User: The target is a bacterial tetratricopeptide repeat-containing protein.

Target sequence: MVRMDTPDAVMARIAQGQELAVAGDREGARRIFEEVWDALAGPGADTPDPLHVVTLAHYMADVQTDPVEELRWDLRALHAADSLTDDRARQHHSSLRVAGFYPSLHLNVAAAHHALGQTSEARQHLDRATQSCEHLTDNGYGRMIRGAVERLRAELDAEAVGPQGQSEHRAQHR

Starting minibinder: MKTAAERLREEAEREYGEASPEQVILFFRKRLIEGFPDEDEEERRFISFLLLFGIPKRFREESLEDFFAEN

A model of the two together, with the target as the first chain:
Amino acid sequence: MVRMDTPDAVMARIAQGQELAVAGDREGARRIFEEVWDALAGPGADTPDPLHVVTLAHYMADVQTDPVEELRWDLRALHAADSLTDDRARQHHSSLRVAGFYPSLHLNVAAAHHALGQTSEARQHLDRATQSCEHLTDNGYGRMIRGAVERLRAELDAEAVGPQGQSEHRAQHR
Amino acid sequence: MKTAAERLREEAEREYGEASPEQVILFFRKRLIEGFPDEDEEERRFISFLLLFGIPKRFREESLEDFFAEN
């Protein structure tokens, strides 16, 4: 049963945290996002709503200064999508399809792995992002996501060829 | 005729002046989580929700350009 007329209090609370981030108060935003996470994982909730987890985790990743924590939140967002159904996504907005989330989710995980120097993991997730792009509509969002996937792949490919030419010659030129 | 996304970009620029790409994205996120009654609401919410799952920060300016490149 879908309650289309019921406000989504969790999404509204996330929006309040975002207002603080826009105002430059990253610490305040992080505190609100932590309060939301505690409520989602707190007593009386067997399984948090996957849509709330995906959204919150993405925003938490954006306010991290530690890249290991950024990756952990990006992975949490990706994994939460596995529990999200099209019915639940459409309850939030009738145009949403879960298959369309995966290019962005994998792209963010790939970028986080890349920032940590974890090239094999970055490439694995980028391949998944690329495969998932076949489900994107040829529109502004699709162009945006495909472009970002291609840009990250170009960075990875350039590094694999030898981003430090001296490193490839080190044994010969020492 | 302007799309809902183009109207929101103009609104962000009015709010912040010459807003940085980061400020434009954050303004979009704020407005789109809140939801709007609008003729383009379904498209705006779809685009906005997908922007929430976003683009790594270093690609955001180029990605906004890709988004607005109508063809």

Reply: All structures and binding outcomes here are computed, and none is measured.

User: Does S63->A in the binder weaken or strengthen binding?

Reply: Neither; predicted binding is steady. Both side chains rest against target M144 from helix 4, so the hydroxyl seems dispensable. The starting sequence remains the working design.

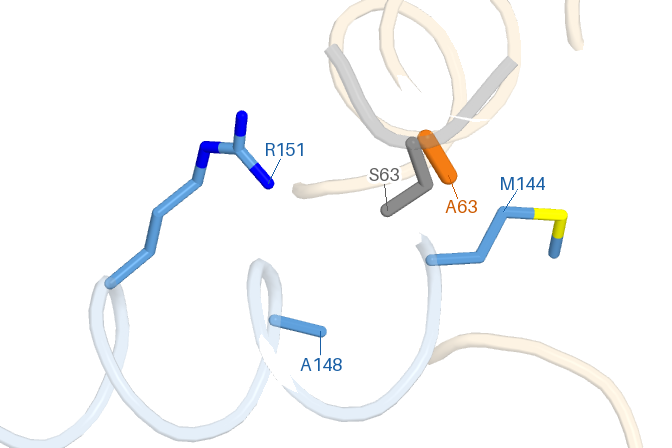
S63->A near target M144, A148 and R151, with the old side chain gray, the new one orange and target residues blue. These views use one predicted model apiece and draw its polar contacts as dashes; the text follows the consensus of the predictions, so the two can differ.

User: Evaluate the effect of L50->Y with R60->K on affinity.

Reply: Predicted affinity decreases. Binder L50, in helix 3, touches target F101, and binder R60, in helix 4, pairs with target D62. The variant has no reliable placement, leaving the cause unclear.

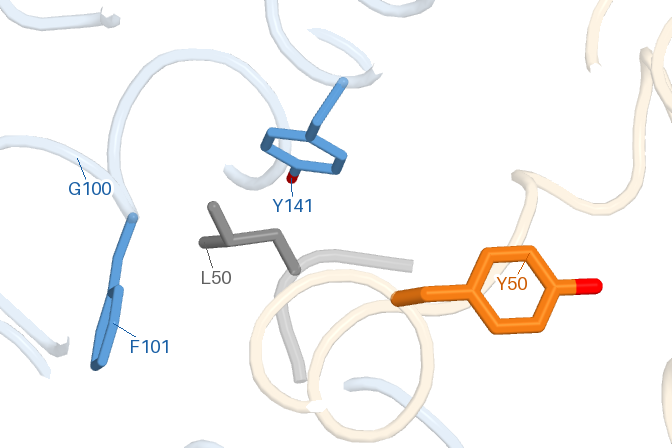
L50->Y near target G100, F101 and Y141.

User: How does R45->N plus P56->V look for binding?

Reply: Poor; modelled binding deteriorates, and the binder's placement is uncertain. Binder R45, in helix 3, has no lasting contact, while loop residue P56 lies against target L107 and A111. Losing proline's rigidity may matter.

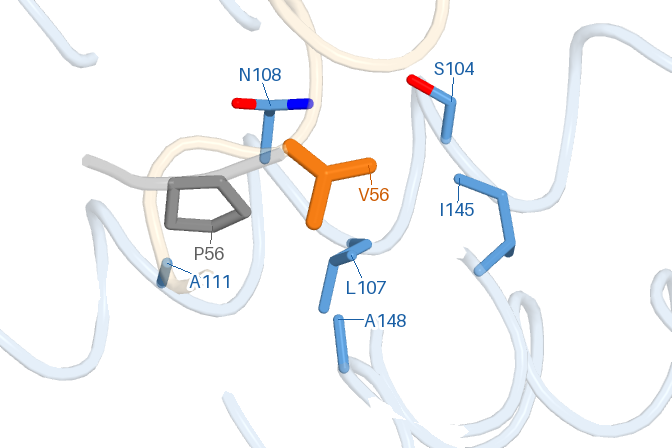
P56->V overlaid on the earlier pose, near target L107, N108 and A111.

User: Would L50->V be considered an affinity-maturing change?

Reply: No, predicted affinity stays flat. The binder shifts, and the shorter side chain meets target Y141 instead of F101, apparently an even hydrophobic trade.

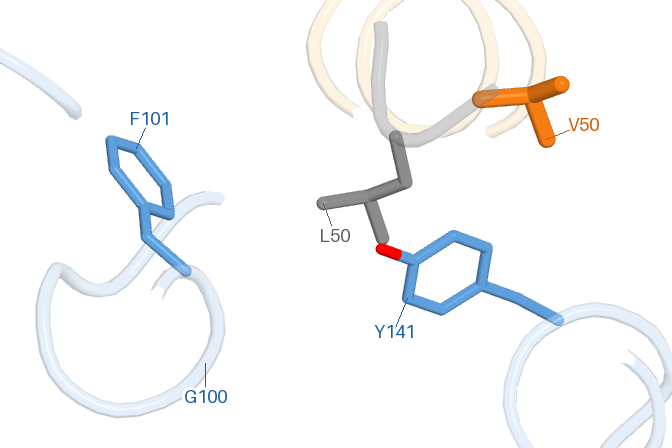
L50->V near target G100, F101 and Y141.

User: Is R29->Q harmful or helpful to the complex?

Reply: Neither; it is computed to be roughly neutral. This helix 2 arginine forms a salt bridge with target D62 and a hydrogen bond with target H58. Glutamine loses both but hydrogen-bonds to target Y59 in a shifted pose, which may compensate.

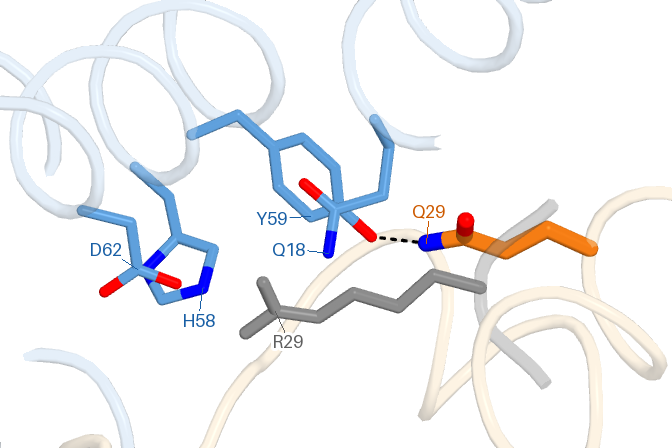
R29->Q near target Q18, H58, Y59 and D62.

User: Suppose someone swapped in E43->N and P56->A. Would that be an upgrade?

Reply: No, a predicted downgrade, with no dependable pose. Binder E43, in helix 3, only grazes target H93. Suspicion again falls on losing the loop proline, though neither variant isolates it.

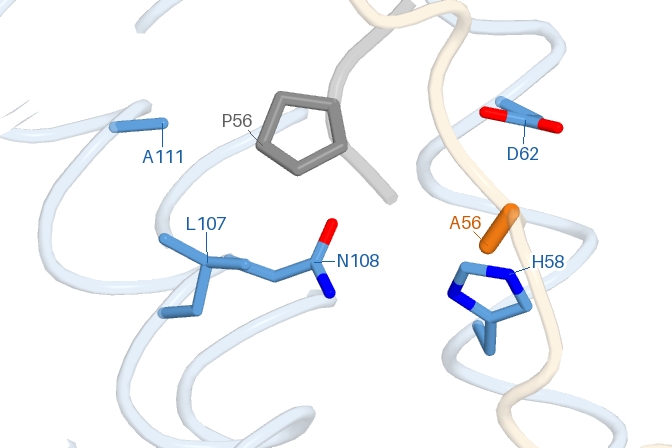
P56->A overlaid on the earlier pose, near target L107, N108 and A111.

User: Does F59->M with E70->A weaken or strengthen binding?

Reply: It weakens predicted binding and leaves the pose unresolved. Both are binder loop positions: F59 lies across target A148, R151, L152 and E155, whereas E70 just brushes target R143. Flexible methionine may cover that patch less well than a ring.

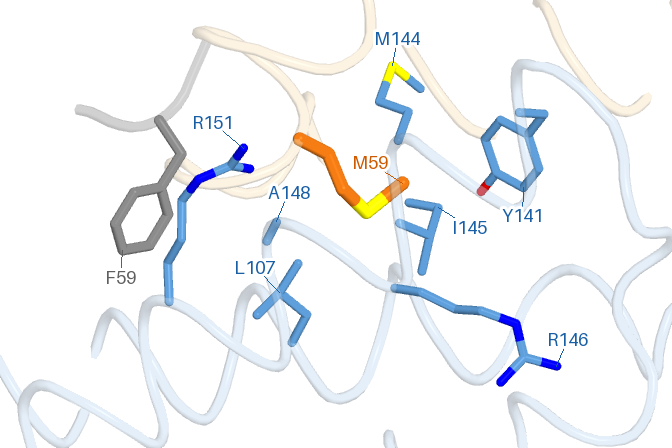
F59->M overlaid on the earlier pose, near target M144, A148 and R151.

User: Evaluate the effect of I33->R on affinity.

Reply: Predicted affinity increases greatly. Isoleucine in helix 2 contacts target A15 and Y59; arginine instead forms a salt bridge with target E19. The binder repositions, taking its K57 away from the like-charged target R26. Both electrostatic changes plausibly help, and this becomes the working design.

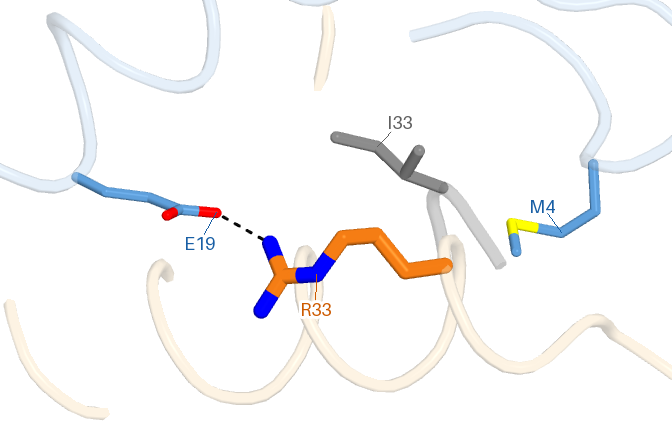
I33->R near target M4 and E19, with the old binder overlaid on the new pose.

User: How does F49->Y plus S63->A look?

Reply: Promising: modelled binding improves. In helix 3, tyrosine keeps phenylalanine's contacts with target L96, G100, F101 and Y141, reaches target L136 and hydrogen-bonds to the backbone of target R97. Binder A63 still touches target M144. Its earlier neutrality points to the tyrosine, although that was in another pose. Both replacements join the working design.

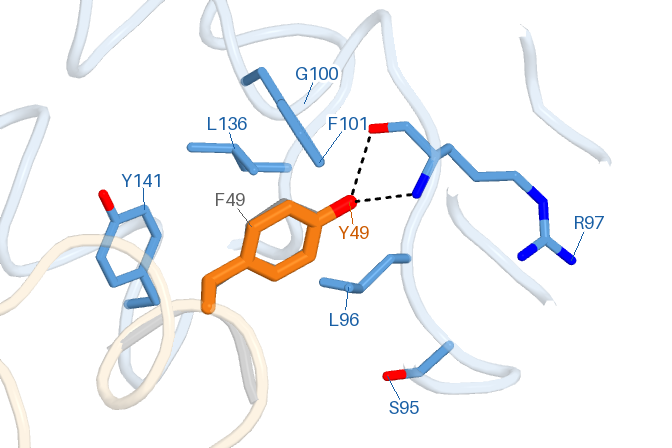
F49->Y near target L96, R97, G100, F101, L136 and Y141.

User: Would K57->V count as affinity-maturing?

Reply: No, it erodes predicted affinity. This loop lysine now forms salt bridges with target E70 and D74. Valine merely touches target D62, so the loss of charge pairing probably explains the decline.

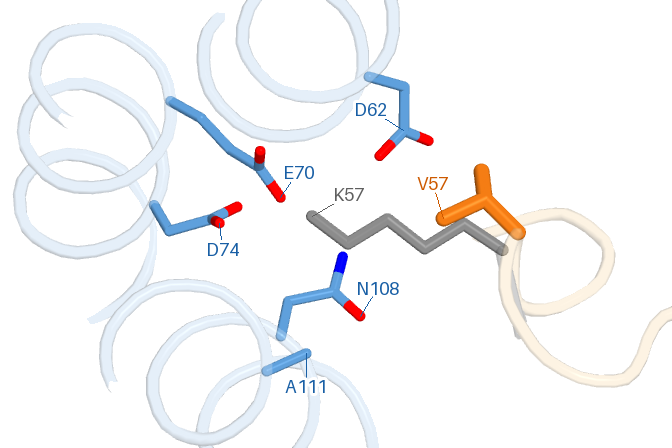
K57->V near target D62, E70 and D74.

User: Is L51->H with E70->S harmful or helpful?

Reply: Very harmful, by the prediction. At position 51 in helix 3, both side chains only skim target Y59, and histidine also skims target H92. Serine loses a faint contact with target R143. These small differences explain little, but the binder shifts, bringing its K57 near target R26 again.

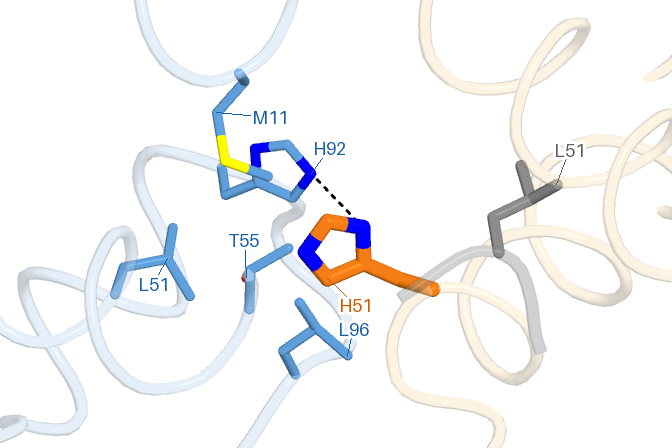
Binder L51->H near target M11, T55, H92 and L96.

User: Would swapping in D66->E and F67->L be an upgrade?

Reply: No, a computed downgrade. In helix 4, glutamate preserves the salt bridge to target R151 but loses aspartate's packing against target R143 and M144. Leucine keeps target G140 and M144 but misses Y141. Either loss could contribute.

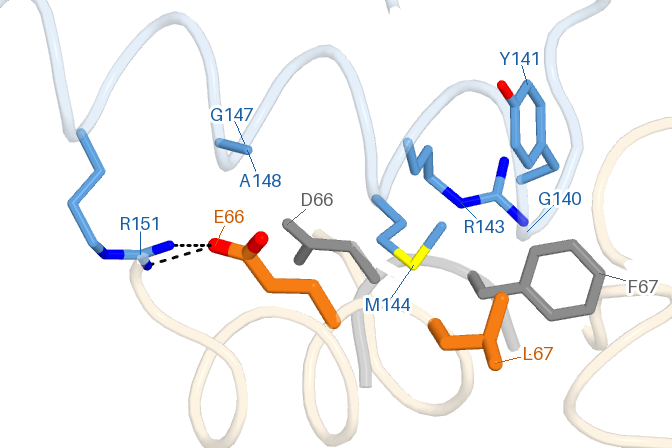
D66->E and F67->L near target G140, Y141, R143, M144 and R151.

User: Does Y49->V with F67->Y weaken or strengthen binding?

Reply: It sharply weakens predicted binding, and no trustworthy pose emerges. Valine can supply neither tyrosine's broad ring nor its hydrogen bond to target R97. The added hydroxyl at binder position 67 might also fit poorly beside target G140, Y141 and M144.

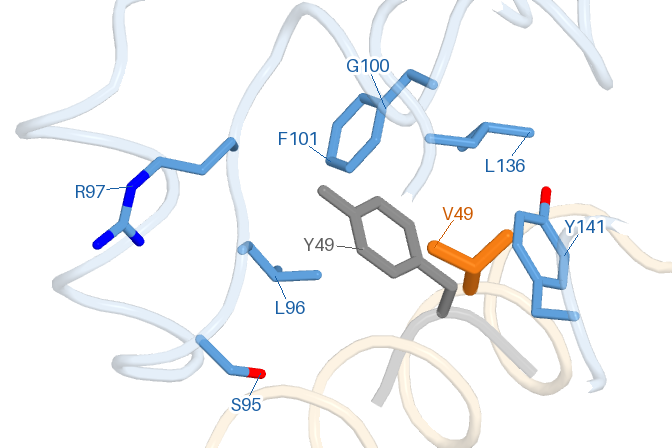
Y49->V near target L96, R97, F101 and Y141.

User: Evaluate the effect of A19->P with F46->A.

Reply: Predicted affinity increases. Binder loop position 19 has no stable target contact before or after. In helix 3, alanine touches target N139 where phenylalanine touched G140, and binder E41 and E42 gain hydrogen bonds to target S95 and T137, respectively. Less bulk may let the helix settle, or proline may stiffen the loop. The working design takes both.

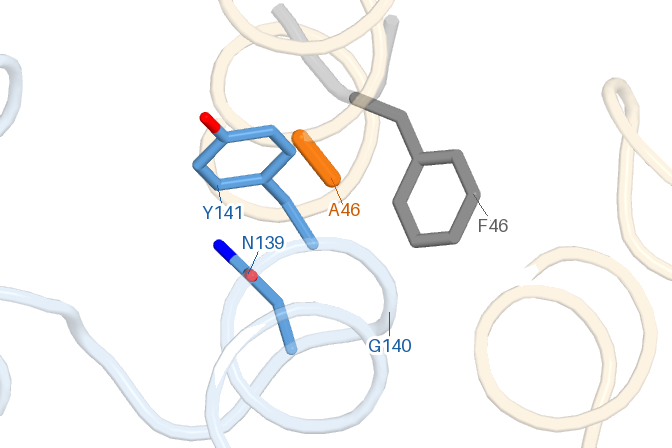
F46->A near target N139, G140 and Y141.

User: How does F36->E plus I55->P look?

Reply: Poor; modelled binding deteriorates. Both sit in binder loops. Glutamate gives up phenylalanine's contact with target H93, and binder S48 loses its hydrogen bond there. Proline, like isoleucine, hardly reaches target M144, but could strain the backbone.

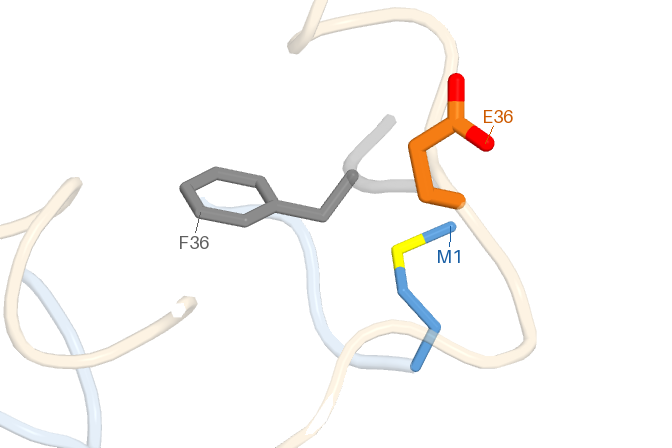
F36->E near target M1, with the old binder overlaid on the new pose.

User: Would R58->P with F67->I be affinity-maturing?

Reply: No, it severely erodes predicted affinity. Proline in the loop still touches target A111 but loses arginine's hydrogen bond to target H114 and salt bridge to E155. Isoleucine retains only target M144, dropping G140, Y141 and a backbone hydrogen bond to R143. The damage may come from both sites.

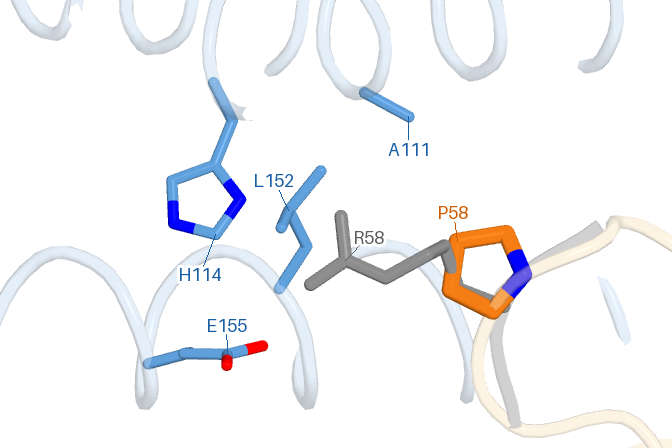
R58->P near target A111, H114, L152 and E155.

User: Is L26->N with F67->L harmful or helpful?

Reply: Harmful, in the prediction. Leucine in helix 2 packs against target E19 and V22, which the polar asparagine scarcely reaches. Binder L67 again misses target Y141, suggesting that the ring matters, though it is never replaced alone.

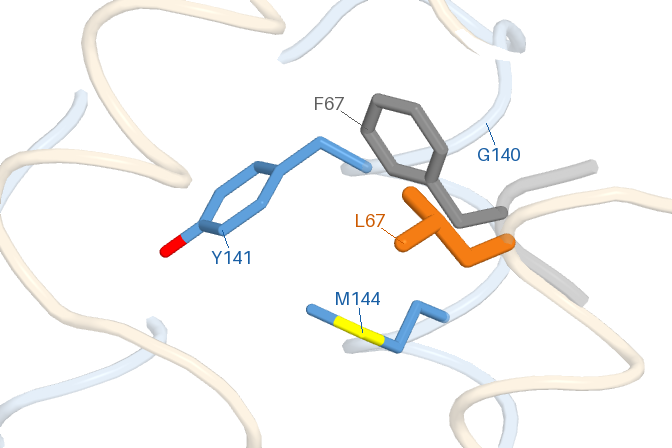
F67->L near target G140, Y141 and M144.

User: Which design is best overall, and what does this target want?

Reply: The best carries A19->P, I33->R, F46->A, F49->Y and S63->A. It is predicted to bind far better than the start, with a confidently modelled interface.

Final sequence: MKTAAERLREEAEREYGEPSPEQVILFFRKRLREGFPDEDEEERRAISYLLLFGIPKRFREEALEDFFAEN

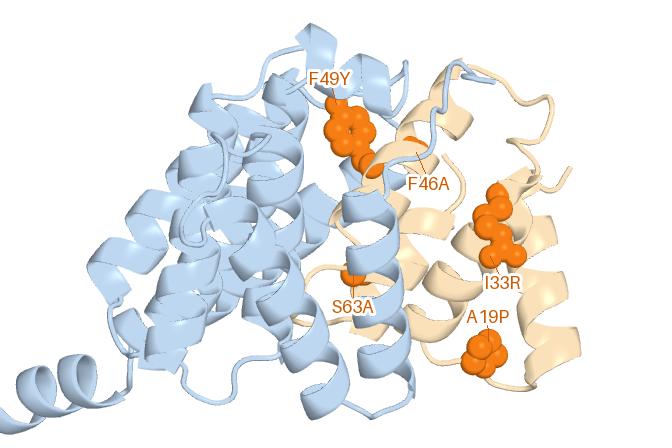
The final complex, with the target pale blue, the binder pale orange and side chains that differ from the start as orange spheres.

The predictions favor aromatic anchors: binder Y49 among target L96, F101 and Y141, with its hydrogen bond to R97; binder F53 against target H58, F101 and L105; and binder F67 against target G140, Y141 and M144.

They also favor matched charges, with binder K57 facing target E70 and D74, binder R58 facing target E155, and binder D66 facing target R151. Arginine at binder position 33 brings the largest predicted gain, although its salt bridge to target E19 is not a steady feature of the final model. Small side chains are accommodated at binder positions 46 and 63.

Avoid removing the charge at binder K57 or placing it near target R26. With less certainty, since the evidence comes from paired replacements, the predictions also favor keeping binder L26, F36, L51, P56, R58 and F59, and not trading the rings at binder positions 49 and 67 for smaller aliphatic side chains.